The target was the polymerase nucleotidyl transferase domain-containing protein from Candidatus Methanosuratincola.

Target sequence: MAKKVAPAYQSREVIYDRAHWELLGRLRSKALSVMSALCKHGLEGRVHGSVARGDVNPKSDIDIIIPEVAQSFIIEEALTKGGFQIESRELSQATPVHTVKATIYIDQTLKVTFPLIPMRGKEREFYKFGGEAGISEIEAGLRVPGIDKRLMLIVPTDYGHTERSILSYEAEAAKIVGVSLEVVLERVRVLTRRDQIGRTGIFFKRILQENETFEGALSERLSKDPSLRRLLQQRCKR

Starting minibinder sequence: DEARERERERLQRAINEVRLAIRLLYYVLHLLKEAQARARRRGDDGLAGEIAAIMAAIRAIVEPLSELKEELKRAKEALQ

This is the structural model for those sequences.
């Protein structure tokens, strides 16, 4: 009588080859150089996404988040003194109730993001949802679990990772990545809706001109948008 | 060659530093604009005028720095 094996629903093991480990090493070395430059100026940069999890491919970007509000000049100084060129600067807001983000593009694959308005806990957890790692974790060669855009839970192994869908597994996935169940459920809803009706535009996005600062552009929006003023007051009042 | 690439790198570092200096001046202008707005809300037209004069002087400094940056870019392009 055949024993029914409980299905490891959509769970599979991925084994990384030498080319994969070499790519990961190159991306992490580049991430570390930026994070170290930020650290010299008292800024905590954390890499997130596939570079933090280890499941990179040749098209992977290096996404670095500075989770605390900081003056944009200090960040630009840290990057410039670290030898990095700033290619463009973008102000964005995903929805009217999300923070306003600043993004500095260093090259085609590398960007540094920071909030101009303090993040709420759920916004901070979004980066943990996809997996994030600091300098000490990168230096130690550690990879972290996280959930990718396919809603697959990526869990590092000695030779690669395991992956499985988080659908009907949301509570356990939340515990593994270290975020609230509410964040996981919200992210599933958002990504499921995006698949059904296509991508919607970001609420606000602006590439800054050479004579603009992030803080100046934010001030211009604040002068014209009462909802944004209320958002700022609510987040800074606490 | 190696000498050309080293000079190109030197020019790029200078470009980046001038760009950072210009960015700093725009950040100062932002801070002064906020201070001017506060002075105007208080009805302190004298202070608002003094701040405007300082902002104008800073803008006058930005112009030659921007031209220096463009000159450095042209010098770097000439090494291609």

All structures and binding effects described here were predicted by computation rather than measured in a laboratory.

## Variant 1: Leu20 to Met, Tyr26 to Gly

These two swaps in the binder's first helix were predicted to be severely damaging. Leu20 had rested against the target's Glu76, Glu77 and Thr80, and Tyr26 against its Asn211, but the variant could not be placed reliably on the target. Glycine removes the ring and tends to loosen helices, which may have mattered more than the flexible methionine. The starting design remained the reference, the best design so far.

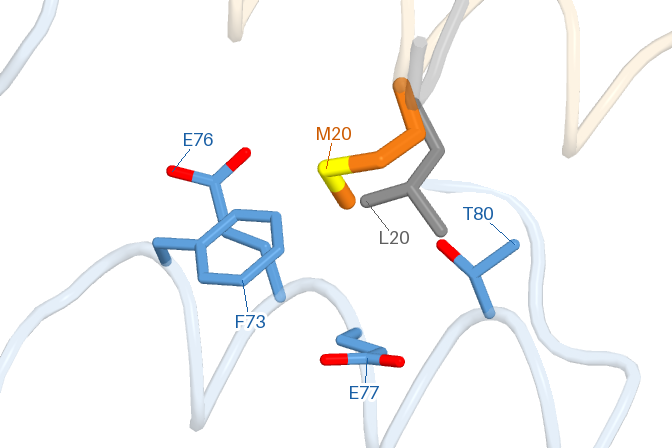
Binder Leu20 to Met near target Phe73, Glu76, Glu77 and Thr80, with the old side chain gray, the new one orange and target residues blue. Here and below, any dashes link polar atoms that lie close in one sampled model; some don't hold up in repeat predictions, and the text doesn't count them.

## Variant 2: His30 to Phe, Leu31 to Tyr, Lys69 to Arg

This trio was predicted to be tolerated, without a clear gain, and was not kept. Phe30 covered the target's Glu215 and Gly216 as histidine had, and Arg69, on the second helix, preserved a salt bridge to target Glu210. Unlike leucine, Tyr31 reached the target, hydrogen bonding to Gln71 and touching Phe73. Meanwhile, binder Tyr27 traded target Gln71 and Glu215 for Ser72 and Glu76, and binder Glu34 lost its hydrogen bond to target Ser219. Gains and losses may have cancelled.

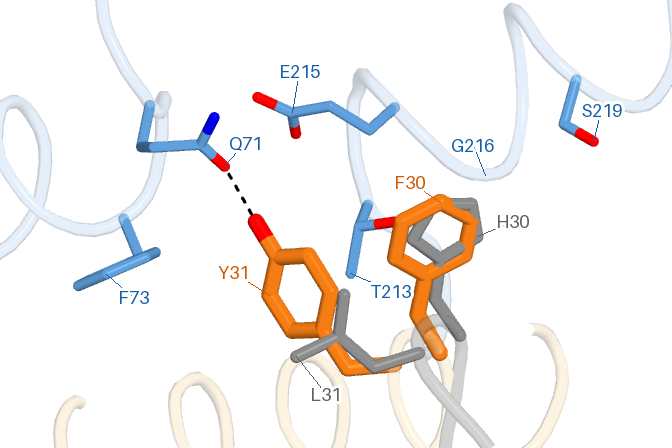
Binder His30 to Phe and Leu31 to Tyr, with target Gln71, Phe73, Glu215 and Gly216.

## Variant 3: Asn16 to Tyr, Glu34 to Thr

The pair underperformed the reference in silico and was dropped. Asn16 had only grazed the target's Thr80, Phe84 and Gln85, while Glu34 had bonded to its Ser219. No dependable binding arrangement emerged, so the cause was uncertain: tyrosine may have been too bulky, or threonine too short and poorly suited to a helix.

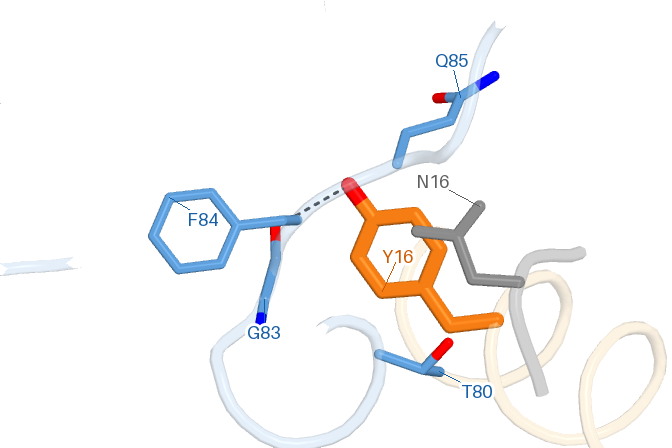
Binder Asn16 to Tyr beside target Thr80, Phe84 and Gln85.

## Variant 4: Arg19 to Ser, His30 to Phe

Together, these swaps were predicted to be advantageous, and the variant became the reference. Arg19 had brushed the target's Gln85 and Ile86, whereas serine made no lasting contact. Phe30 again lay over target Glu215 and Gly216, where glycine's lack of a side chain leaves room for a flat ring. Elsewhere, binder Asn16 settled against target Gln85, and binder Ile22 and Tyr26 against Glu210, although binder Arg23 lost its hydrogen bond to that residue's backbone. Phe30 had brought no net gain in variant 2, so removing Arg19 may have contributed, but neither swap was tested alone.

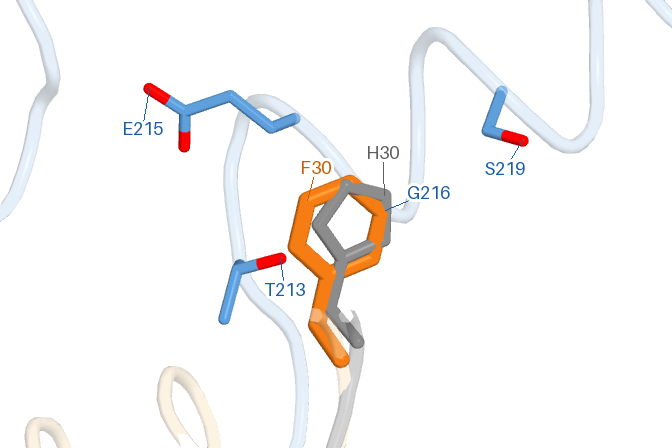
Binder His30 to Phe beside target Thr213, Glu215, Gly216 and Ser219.

## Variant 5: Leu31 to Tyr, Glu67 to Gln

These swaps were expected neither to help nor to hurt, and the reference stood. Tyr31 again met the target's Phe73, while binder position 67 stayed out of contact. As in variant 2, binder Tyr27 gained a hydrogen bond to target Glu76 but left Glu215, suggesting that a ring at 31 rearranged contacts more than it strengthened them.

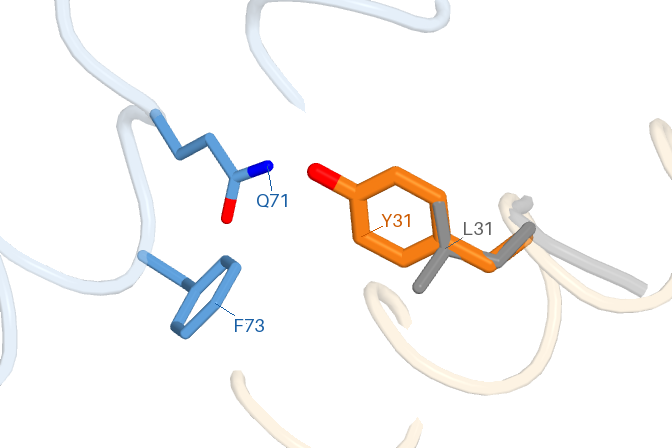
Binder Leu31 to Tyr near target Gln71 and Phe73.

## Variant 6: Arg23 to Tyr, Phe30 to Tyr

This combination was expected to hurt badly and was discarded. Arg23 had formed a salt bridge with the target's Glu76 and leaned against its Ile86 and Arg89, despite the latter's like charge. Tyrosine could not supply that salt bridge, and at position 30 it added a hydroxyl to the ring over target Gly216. The complex could no longer be modelled with confidence.

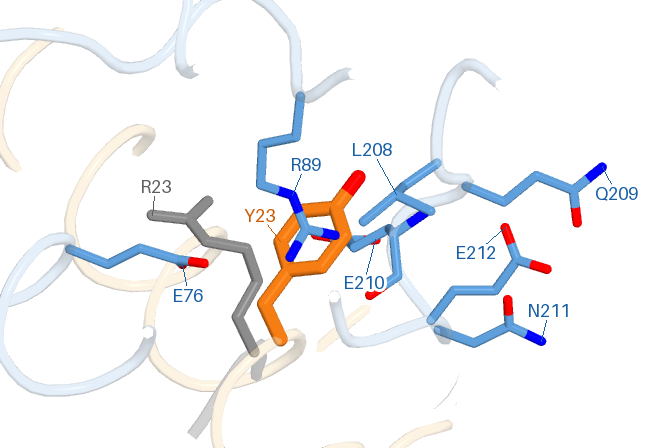
Binder Arg23 to Tyr, overlaid on the earlier design's pose, with target Glu76, Arg89 and Glu210.

## Variant 7: Asn16 to Met, Lys69 to Leu

The prediction for this pair was damaging, so neither swap was kept. Met16 extended asparagine's contact with the target's Gln85 to Gly83 and Phe84. However, Leu69 only skimmed target Glu210, where lysine had made a salt bridge, and binder Ile22 lost touch with the same residue. Weakening the hold on this acidic loop plausibly outweighed the added packing.

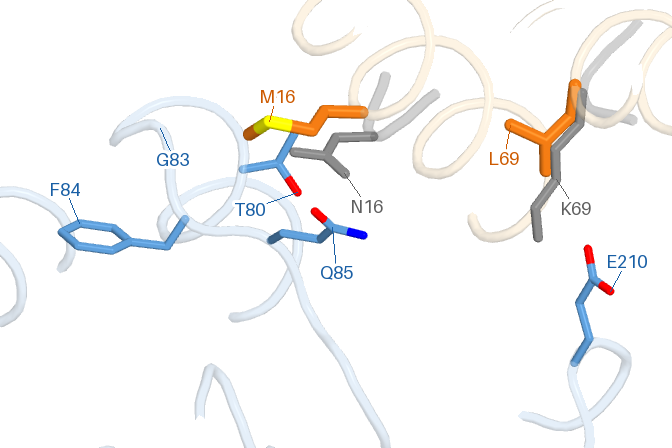
Binder Asn16 to Met and Lys69 to Leu, with target Gly83, Phe84, Gln85 and Glu210.

## Variant 8: Arg23 to Asn, Phe30 to Leu

In silico, this variant underperformed by a wide margin and was set aside. Short, neutral asparagine could not reproduce Arg23's salt bridge to the target's Glu76, and leucine lacked the flat face that Phe30 had presented to its Glu215 and Gly216. With no trustworthy model of the complex, either loss could have been responsible.

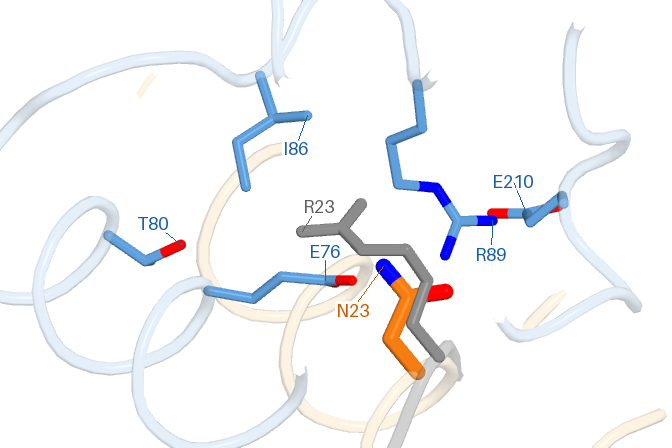
Binder Arg23 to Asn, overlaid on the earlier design's pose, with target Glu76, Ile86 and Arg89.

## Variant 9: Asn16 to Thr, Arg23 to Lys, Phe30 to Tyr

These three swaps were expected to hurt, leaving the reference unchanged. Lys23 kept the salt bridge to the target's Glu76 but lost arginine's contacts with Ile86 and Arg89. Thr16 gave up target Gln85 for a faint touch on Thr80, while Tyr30 still covered target Glu215 and Gly216. The setback was smaller than in variant 6, which shared Tyr30, suggesting that positive charge at 23 helped preserve the modelled interface.

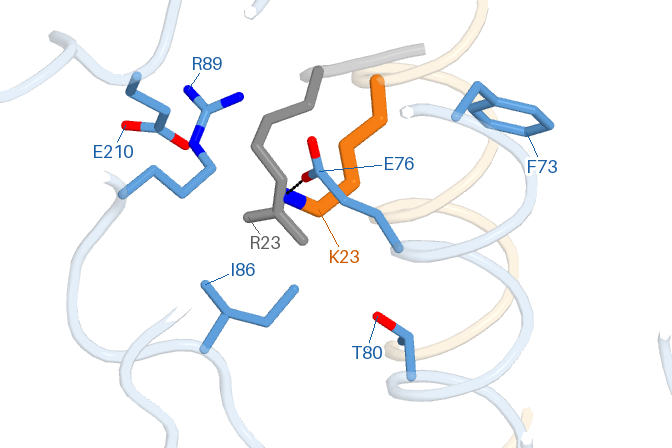
Binder Arg23 to Lys among target Glu76, Ile86, Arg89 and Glu210.

## Variant 10: Ser19 to Tyr, Tyr27 to Trp

This variant outperformed the reference in silico and replaced it. Trp27 retained tyrosine's contacts with the target's Phe73, Thr213 and Glu215, and its larger ring also reached Gln71. Tyr19 lightly touched target Glu76, Thr80 and Ile86. Binder Arg23 gained hydrogen bonds to the backbone of target Glu210 and Glu212, and binder Leu20 shifted from target Glu76 toward Lys81, while binder Asn16 and Ile22 lost contacts. Better seating of Arg23 may have explained the gain, though neither swap could be credited alone.

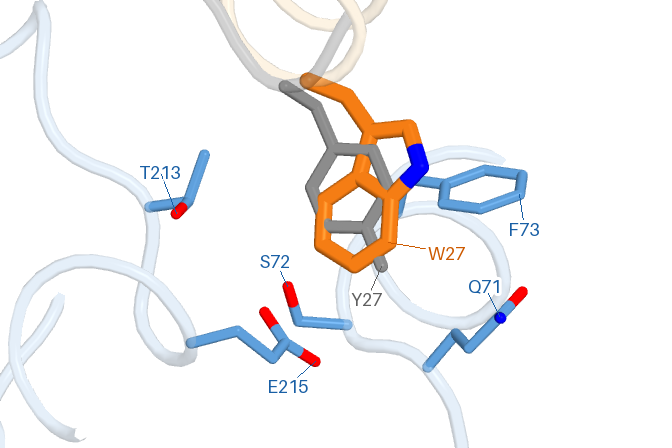
Binder Tyr27 to Trp against target Gln71, Phe73, Thr213 and Glu215.

## Variant 11: Tyr19 to His, Leu20 to Glu, Lys69 to Arg

The set was predicted to be highly damaging and went no further. Leu20 had nestled against the target's Glu77, Thr80 and Lys81, and the variant found no convincing placement. Glutamate probably suffered from facing target Glu76 and Glu77. The other swaps looked milder, since Tyr19 had made only light contact and Arg69 had been tolerated in variant 2.

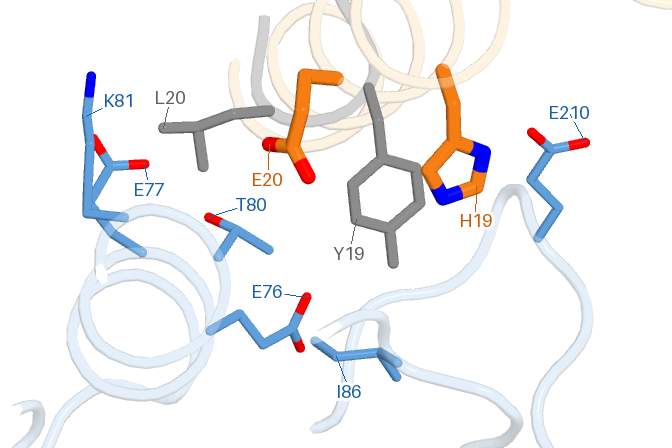
Binder Leu20 to Glu and Tyr19 to His, with target Glu76, Glu77, Thr80, Lys81 and Ile86.

## Variant 12: Leu20 to Trp, Glu34 to Asp

Underperforming in silico, this pair was also left behind. Trp20 kept the target's Glu77 and Thr80 and added Phe73 and Glu76, but lost Lys81. Asp34, one carbon shorter than glutamate, no longer bonded to target Ser219. That bond had vanished without a net penalty in variant 2, so an awkward fit for tryptophan may have contributed despite its broader contact.

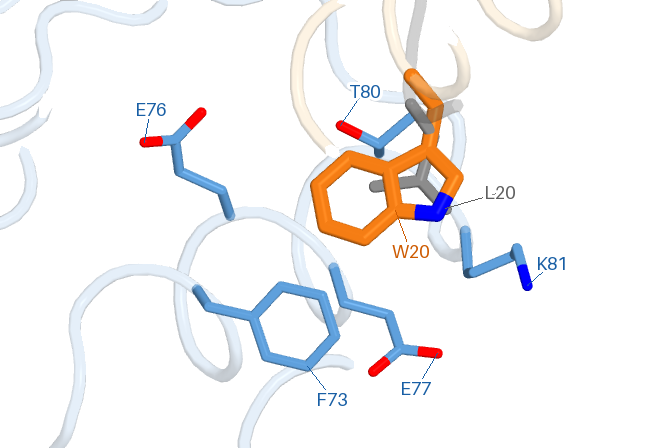
Binder Leu20 to Trp against target Phe73, Glu76, Glu77, Thr80 and Lys81.

## Variant 13: Leu20 to Thr, Arg23 to Gln, Phe30 to Asn

These swaps were expected to hurt greatly and were not adopted. Thr20 offered less nonpolar surface to the target's Glu77, Thr80 and Lys81, Gln23 lacked the charge to pair with its Glu76, and Asn30 removed the ring over its Gly216. The binder's position became too uncertain to separate these effects.

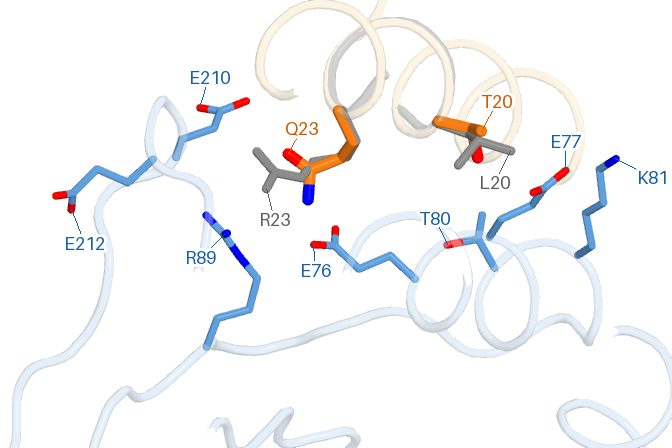
Binder Arg23 to Gln and Leu20 to Thr, overlaid on the earlier design's pose, with target Glu76, Glu77, Thr80, Lys81 and Glu210.

## Variant 14: Gln12 to Asn, Leu24 to Lys, Tyr26 to Phe

This trio fell far below the reference in silico and was dropped. The contacts did little to explain why. Asn12 still grazed the target's Gln85, Lys24 still met its Phe73, and Phe26 still lay against its Glu210 and Asn211. Binder Glu17 even gained a salt bridge to target Lys81. Partly burying lysine's charge against Phe73 may have been costly, as may losing the hydroxyl at 26.

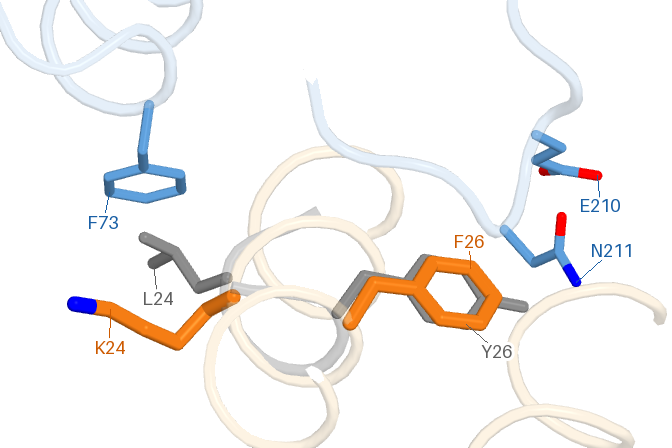
Binder Tyr26 to Phe and Leu24 to Lys, with target Phe73, Glu210 and Asn211.

## Variant 15: Ala14 to Gln, Trp27 to Tyr, Ser66 to Lys

This combination was predicted to be advantageous and became the reference. Position 14 stayed clear of the target, and Tyr27 kept only target Thr213 among tryptophan's partners. On the second helix, Lys66 formed a salt bridge to target Glu210, which serine had not reached. That pairing was the likeliest source of the gain, although it was never isolated. The improvement despite a smaller ring at 27 suggested that tryptophan's extra coverage was dispensable.

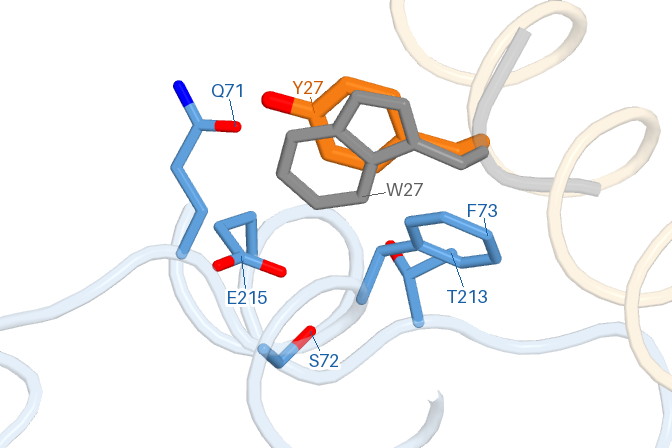
Binder Trp27 to Tyr near target Gln71, Phe73, Thr213 and Glu215.

## What the target wants from a binder

Variant 15 was the best design overall, with a confidently modelled interface, and it far outperformed the start in silico. Its net changes were Ala14 to Gln, Arg19 to Tyr, His30 to Phe and Ser66 to Lys.

Final sequence: DEARERERERLQRQINEVYLAIRLLYYVLFLLKEAQARARRRGDDGLAGEIAAIMAAIRAIVEPLKELKEELKRAKEALQ

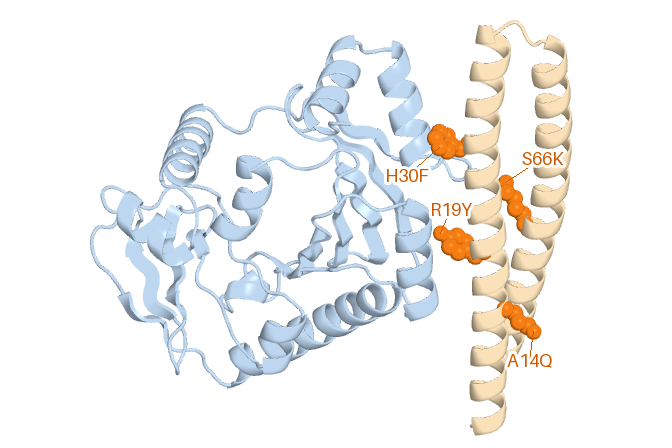
The final complex, with the target pale blue, the binder pale orange and side chains that differ from the start as orange spheres.

The predictions favored a first helix carrying most of the interface, with positive charges meeting the target's glutamates. Binder Arg23 was central, pairing with target Glu76 and bonding to the backbone of Glu210 and Glu212. In the final model, binder Lys66 paired with target Glu210 and binder Lys33 with Glu220, while binder Glu34 had the length to reach target Ser219.

For packing, the predictions favored leucine at binder position 20, against target Glu77, Thr80 and Lys81, and at 24, against Phe73. They also favored aromatic rings at 26, 27 and 30, facing the target's Glu210 and Asn211, Thr213, and Glu215 and Gly216, respectively. Binder Asn16, beside target Thr80, was never bettered.

Because swaps always came in groups, the cautions remain inferences. The predictions argued against neutral residues at binder position 23, charged ones at 20 or 24, glycine at 26, and giving up a positive partner for target Glu210. Bulk added simply to touch more of the target brought no dependable predicted benefit.